# Side-chain swaps in a minibinder against an AbiEii/AbiGii toxin family protein

The target is a bacterial nucleotidyl transferase of the AbiEii/AbiGii toxin family, possibly a single domain of it. Its site combines helices, loops and a short strand, with many arginines and lysines among hydrophobic patches. The binder has 68 residues. All structures and binding changes here are a computer model's predictions, not measurements.

Target sequence: MNLSRNIPASVRQRLLNRAKIERRPFNEFPTILDFPAPHLLCYSRESSIAEKFEAMAKLGILNSRMKDFYDIWLLSRLYDFDGKTLNEAIQMTFERRGRKLSPKIEAFTESFMDAKQTQWIAFWKRLQQQHVPASFKEIAIMVDSFISPIISDLFSENLISKKWSAPGPWTEANKSNPKE

Starting binder: SNEVLVVMTREDGTKEPALISVLDENGELKNFEQIVDSAIEYFADEVLEEEVDFTIIPETEEQEAALQ

A model of the two together, with the target as the first chain:
Amino acid sequence: MNLSRNIPASVRQRLLNRAKIERRPFNEFPTILDFPAPHLLCYSRESSIAEKFEAMAKLGILNSRMKDFYDIWLLSRLYDFDGKTLNEAIQMTFERRGRKLSPKIEAFTESFMDAKQTQWIAFWKRLQQQHVPASFKEIAIMVDSFISPIISDLFSENLISKKWSAPGPWTEANKSNPKE
Amino acid sequence: SNEVLVVMTREDGTKEPALISVLDENGELKNFEQIVDSAIEYFADEVLEEEVDFTIIPETEEQEAALQ
Repeated sequence: MNLSRNIPASVRQRLLNRAKIERRPFNEFPTILDFPAPHLLCYSRESSIAEKFEAMAKLGILNSRMKDFYDIWLLSRLYDFDGKTLNEAIQMTFERRGRKLSPKIEAFTESFMDAKQTQWIAFWKRLQQQHVPASFKEIAIMVDSFISPIISDLFSENLISKKWSAPGPWTEANKSNPKE
Repeated sequence: SNEVLVVMTREDGTKEPALISVLDENGELKNFEQIVDSAIEYFADEVLEEEVDFTIIPETEEQEAALQ
């Protein structure tokens, strides 16, 4: 199976040679739940979402990474999230990559959604999962409803106090403390 | 779960996780080389911009067995 990008063979071979499986031996640890691995996994979901969203902002209309939309959609349907934690992951990711977050996200525009339907169908057929919408607009609207409220909070004076109970929507955990 | 966690580590030591499907286009389990190739495709921009490393972290014994 060939990669869709022109990745030099030497780079691929280096990655294959250096990649490793990290596991914790059961004989050294009673369960993985007795260590911070569950917390790492939760943080990993937020960081993953943040990196995928940064790629959406970076690529704009050139974005062809349909699996990023699927992955965010899937994560938002399966897991609960804390809005503050997700917001922090997004901020850290954009800061580390030197990218300014814009209040207007091209990936959540109707023109983007219309433009990407054909690419989505090709991806969707490879998934072979009946519960996944064939309409990219449905996927993108759901991702928008998951991401955009957190982005809106970054541009407001309010503290981020939202909770996501899968499959949504965001709900307020506490009243914000509005001033002073 | 039909996904495995892959952690990409950048040259500066920062880490980015990704959930990578363990199933190929035919719904069959990917082997180690296929998971790495999927991670390369997912992180293609980063792979082309700098030297990165991948750590694959299975969440279940079934995922771990598929990577052997």

Each candidate makes one swap in the template, the best binder so far.

## Helix 1 and strand 2

The first candidate, p.Phe32Leu, replaces a helix 1 ring that rests against target Ala19 and Ile21. The predicted effect is neutral. Leucine keeps no consistent target contact and the binder shifts, suggesting that this ring is dispensable.

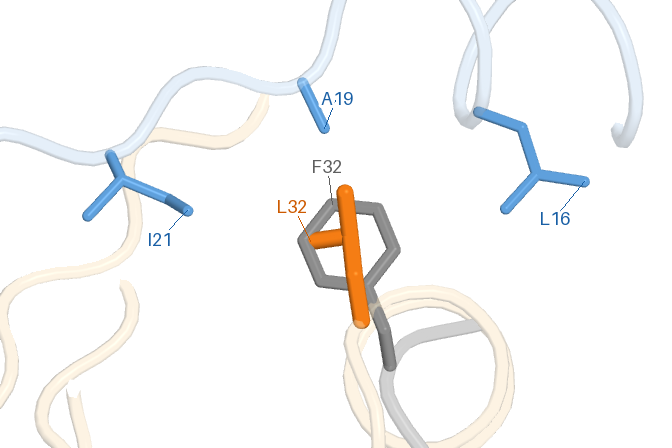
The p.Phe32Leu swap near target Leu16, Ala19 and Ile21, with the old side chain gray, the new one orange and the target blue. These views use one predicted model apiece and draw its polar contacts as dashes; some don't hold up in repeat predictions, and the text doesn't count them.

In strand 2, p.Ala18Lys lengthens a residue that only grazes target Ser48. The model sees essentially no change. The lysine finds no lasting partner. Elsewhere, binder Tyr42 gains a hydrogen bond to target Asp71, while binder Asp53 loses its salt bridge to target Arg14.

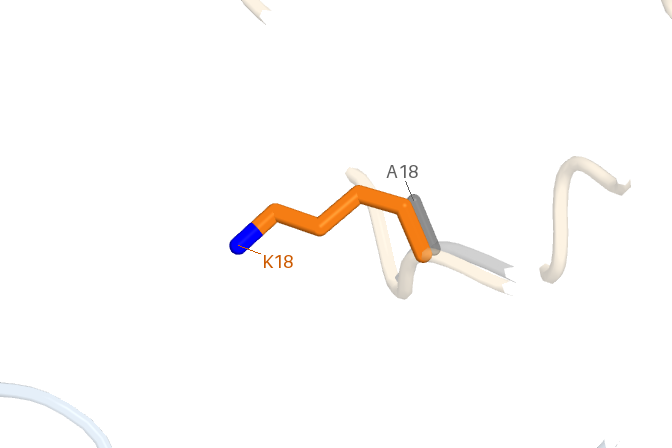
The p.Ala18Lys swap, with the old binder overlaid on the new pose and no target residue near enough to draw.

With p.Ala18Met, the same alanine beside target Ser48 becomes a long hydrophobic residue. Again the predicted effect is neutral. Methionine only brushes target Ser48 and Asp71, so extra length here seems to find little to hold.

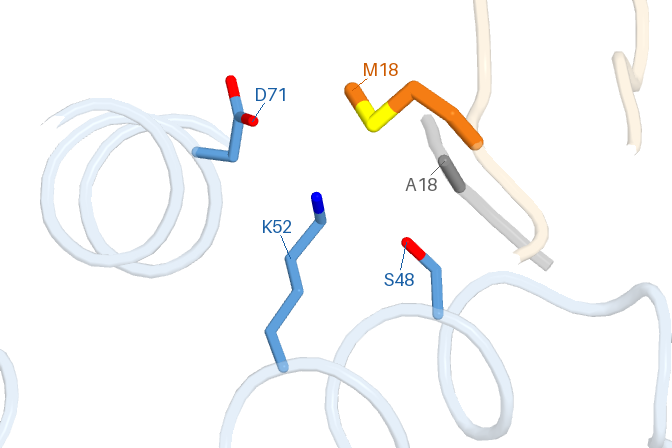
The p.Ala18Met swap with target Ser48, Lys52 and Asp71.

Next door, p.Leu19Tyr replaces a leucine that also scarcely reaches target Ser48. The predicted effect is strongly positive, and this candidate becomes the template. Tyrosine lies against target Arg45 and Leu75 and hydrogen-bonds to the backbone of target Tyr43. New backbone hydrogen bonds also link binder Pro17 to target Lys52 and binder Glu41 to target Arg126. The ring probably fills space that leucine left unused, offering both a broad nonpolar face and a polar tip.

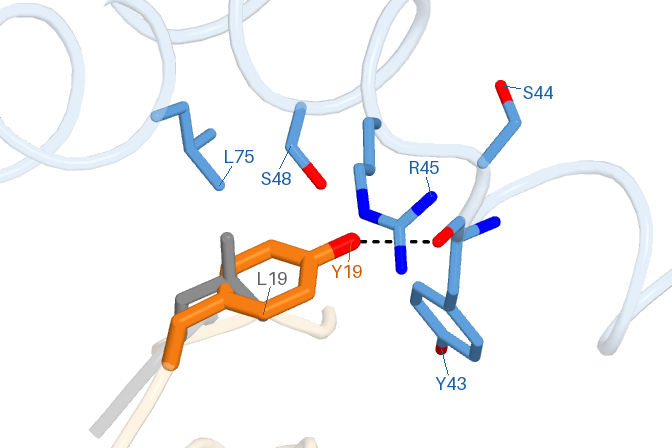
The p.Leu19Tyr swap with target Tyr43, Ser44, Arg45, Ser48 and Leu75.

Back in helix 1, p.Leu48Lys puts a charge where leucine leans on target Ile7. The predicted effect is negligible, so the template stays. Lysine still meets Ile7, presumably through its hydrocarbon stem, though its charge sits near target Arg5. Binder Glu16 gains a salt bridge to target Lys67, while binder Tyr42 loses a hydrogen bond to target Lys52.

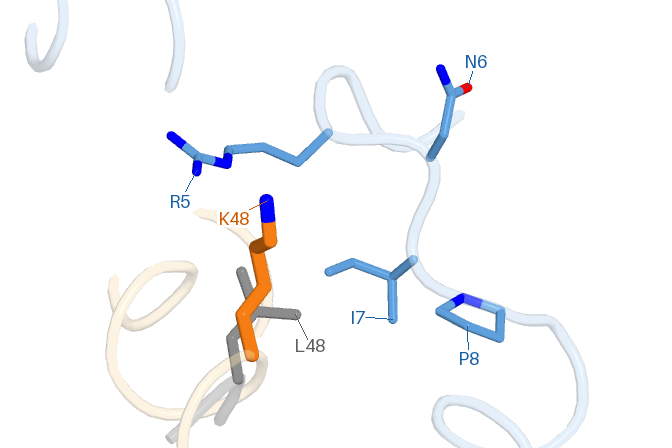
The p.Leu48Lys swap with target Arg5, Asn6, Ile7 and Pro8.

The swap p.Pro17Gln removes a strand 2 proline that contacts target Ser48 and bonds through its backbone to target Lys52. Here the predicted effect is positive, and Gln17 joins Tyr19 in the template. Glutamine keeps the backbone bond and settles against target Tyr43. Its longer reach may explain the gain, and it probably suits a strand better than proline, which lacks a backbone NH.

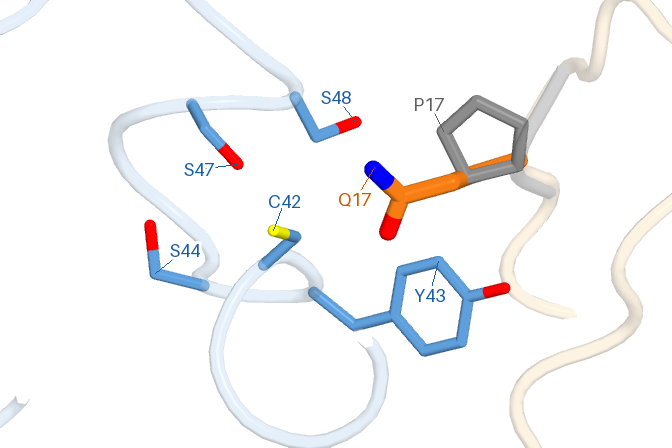
The p.Pro17Gln swap with target Cys42, Tyr43, Ser44, Ser47 and Ser48.

On the same strand, p.Lys15His changes a lysine in marginal contact with target Tyr43. The predicted effect is negative, and lysine stays. Histidine only skims target Phe35 and Tyr43, and these faint contacts do not explain the decline.

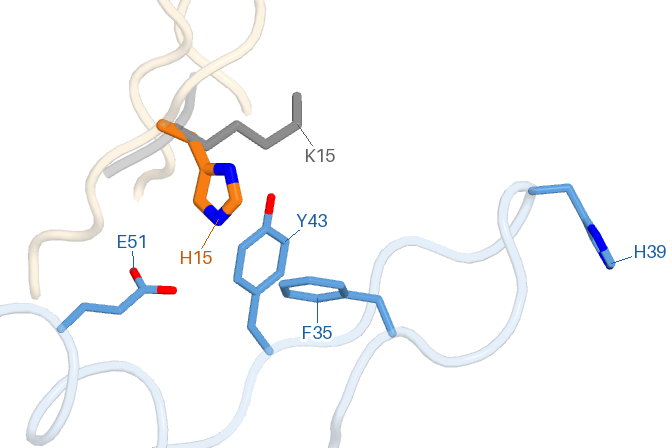
The p.Lys15His swap with target Phe35, His39, Tyr43 and Glu51.

## The loops flanking strand 3, and the central contacts

Just after strand 3, p.Pro58Tyr replaces a proline seated against target Ile21. The predicted effect is negative, so the swap is dropped. Tyrosine spreads over target Ile21, Glu22 and Arg23 and forms backbone hydrogen bonds with target Glu22 and Arg24, but binder Glu64 loses its salt bridge to Arg23. Proline's rigidity may matter more to this loop than added contact.

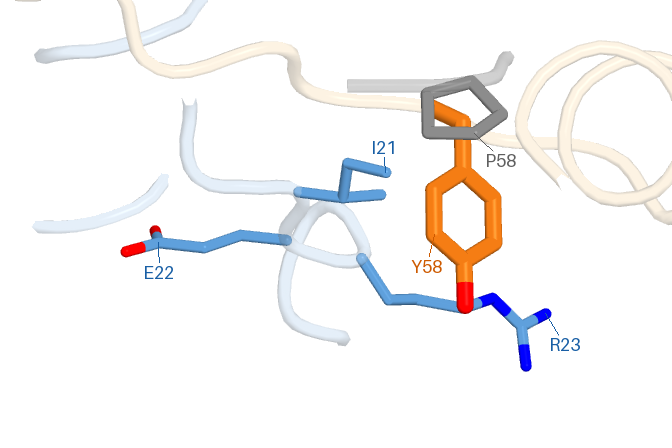
The p.Pro58Tyr swap with target Ile21, Glu22 and Arg23.

In helix 1, p.Glu41Leu replaces a glutamate that touches target Leu3 and Ser4, hydrogen-bonds to the Ser4 backbone and uses its own backbone to bond to target Arg126. The model predicts a positive effect, and Leu41 enters the template. Leucine gives up Ser4, keeps the bond to Arg126 and nestles against both Leu3 and Arg126. A nonpolar side chain probably suits Leu3 and the arginine's stem, and avoids the cost of partly burying a charge.

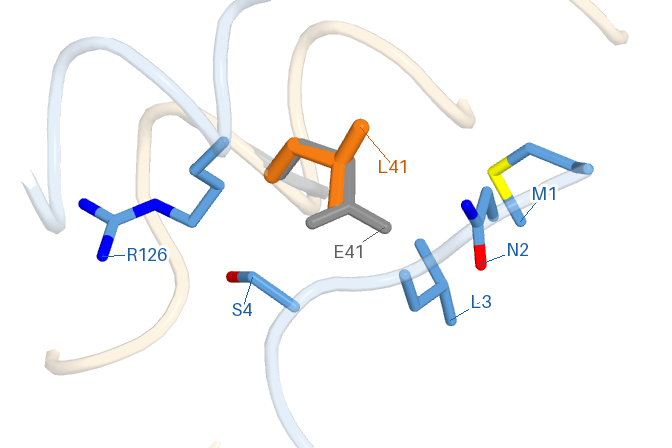
The p.Glu41Leu swap with target Met1, Asn2, Leu3, Ser4 and Arg126.

On this template, p.Lys15His is tried again, with the lysine still at the fringe of target Tyr43. This time the predicted effect is neutral, and the template is unchanged. Histidine sits more fully against Tyr43, while binder Gln17 loses a hydrogen bond that it makes to target Ser47 in the template. Histidine offers no advantage in either background.

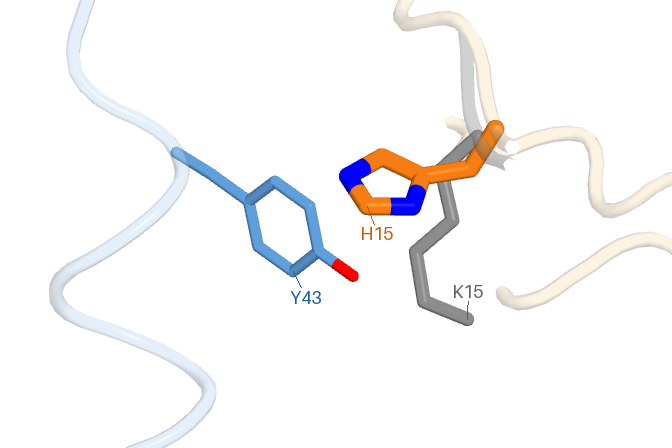
The p.Lys15His swap with target Tyr43.

The swap p.Pro58Tyr also returns, replacing the proline against target Ile21. Its predicted effect is strongly negative. Tyrosine again covers target Ile21 to Arg23 and bonds to the Glu22 backbone. Farther away, binder Gln17 loses target Tyr43 and Ser47, and binder Glu3 leaves target Leu78. Both results fit the idea that proline helps position the binder.

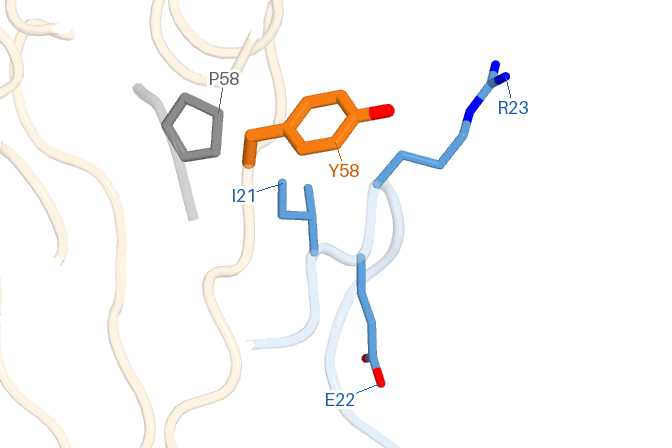
The p.Pro58Tyr swap, in the Leu41 template, with target Ile21, Glu22 and Arg23.

In the loop before strand 3, p.Glu51Tyr replaces a glutamate that lies along target Arg14 and forms a salt bridge with it. A strongly negative effect is predicted. Tyrosine makes only a backbone hydrogen bond to Arg14, and contacts rearrange: binder Asp45 gains a salt bridge to target Arg126, while binder Val36 leaves target Leu15. The lost charge pair is the likely cause.

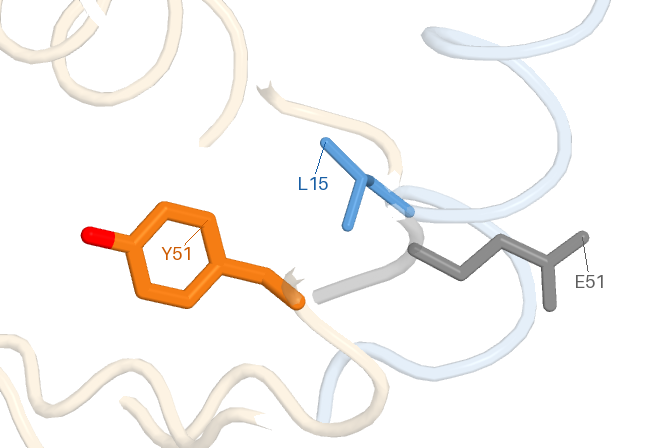
The p.Glu51Tyr swap near target Leu15, with the old binder overlaid on the new pose.

## Helix 1 and the interface rim

The candidate p.Tyr42Arg replaces a ring that hydrogen-bonds to target Lys52 and Asp71 and rests against target Lys67 and Asp71. The predicted effect is negative, and tyrosine is retained. Arginine forms a salt bridge with Asp71 and contacts target Lys67 and Tyr70, but loses the Lys52 bond. A positive charge is probably a poor fit beside these lysines, even with an acidic partner.

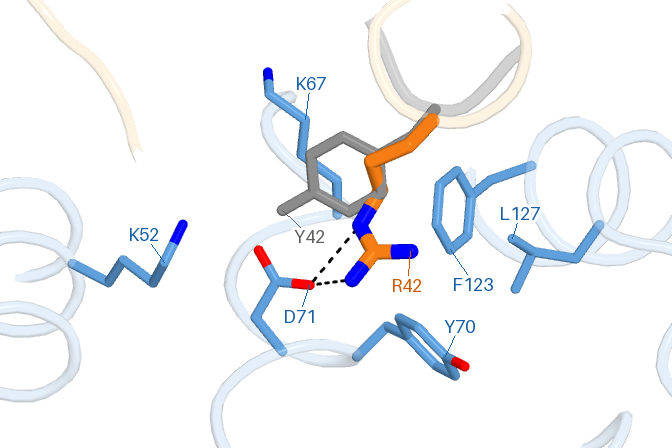
The p.Tyr42Arg swap with target Lys52, Lys67, Tyr70, Asp71, Phe123 and Leu127.

With p.Leu48Ala, the leucine against target Ile7 is cut back to a methyl group. The predicted effect is neutral, leaving the template as it is. Alanine has no stable target contact. Since lysine is also tolerated, this side chain appears to contribute little.

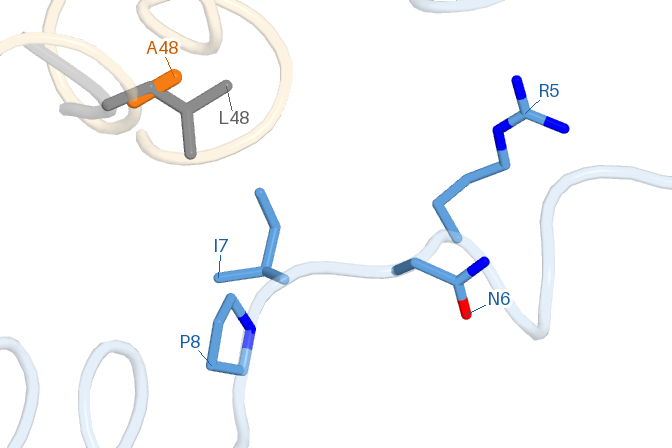
The p.Leu48Ala swap with target Arg5, Asn6, Ile7 and Pro8.

Nearby, p.Glu46Met removes an acid that forms salt bridges with target Arg65 and Lys67. The predicted effect is strongly negative. Methionine just grazes Arg65, and binder Gln17 loses its backbone bond to target Lys52. This basic patch seems to need the charge, which a neutral chain of similar length cannot supply.

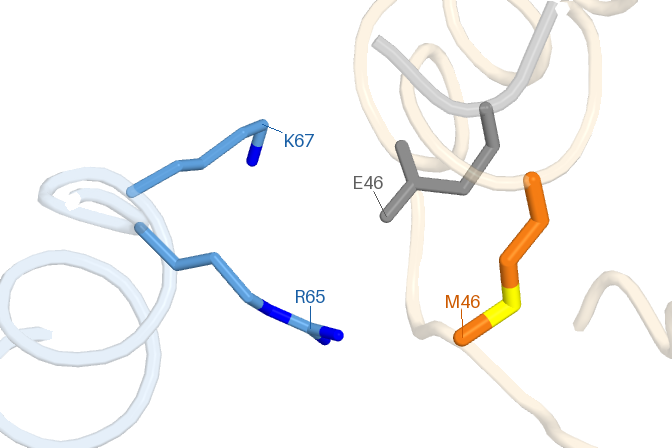
The p.Glu46Met swap with target Arg65 and Lys67.

Beyond strand 3, p.Glu59Leu changes a glutamate in loose contact with target Arg24 and Arg45. The predicted effect is negative, so glutamate remains. Leucine makes only glancing contact with target Phe26, and binder Leu67 leaves target Ile21. The acid may help through longer-range attraction to the arginines, though the contacts do not settle this.

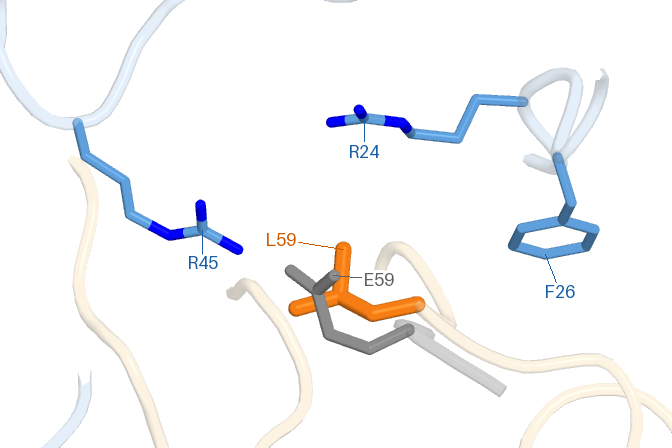
The p.Glu59Leu swap with target Arg24, Phe26 and Arg45.

## The whole interface

The best design is p.Pro17Gln/p.Leu19Tyr/p.Glu41Leu. Its interface is confidently modelled, and its predicted binding is far better than that of the starting binder.

Final binder: SNEVLVVMTREDGTKEQAYISVLDENGELKNFEQIVDSAILYFADEVLEEEVDFTIIPETEEQEAALQ

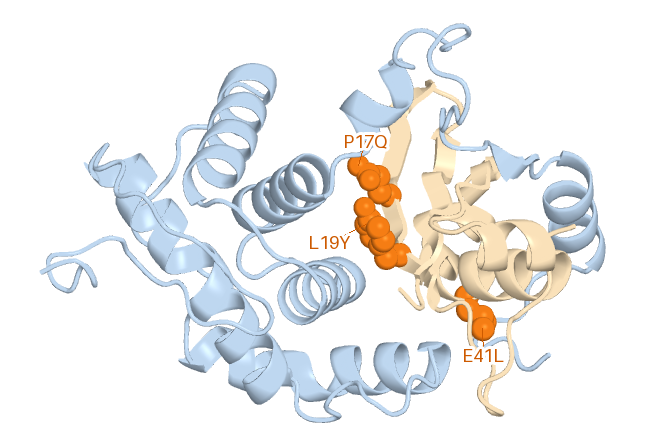
The final complex, with the target pale blue, the binder pale orange and the changed side chains as orange spheres.

The predictions favor an aromatic residue at binder position 19, where tyrosine covers target Arg45 and Leu75, and a hydrophobic one at 41, against target Leu3 and Arg126. At 17 they favor glutamine, which in the final model contacts target Tyr43 and hydrogen-bonds to target Ser47 and the Cys42 backbone.

They also favor keeping binder Glu46 against target Arg65 and Lys67, binder Glu51 against target Arg14, and binder Tyr42 between target Lys52 and Asp71. Binder Pro58 and Glu59 are best left in place. Binder Val36, Ile40, Val47 and Phe54 gather around target Leu15, and strand 3 pairs with the backbone of target Lys20 and Glu22, although no swap tests these contacts. Binder positions 18, 32 and 48 tolerate the swaps tried, and histidine at 15 brings no benefit.

The model disfavors replacing acids that face the target's basic residues, adding a positive charge at binder position 42, and exchanging the loop proline for a bulky ring, even when that ring makes more contact.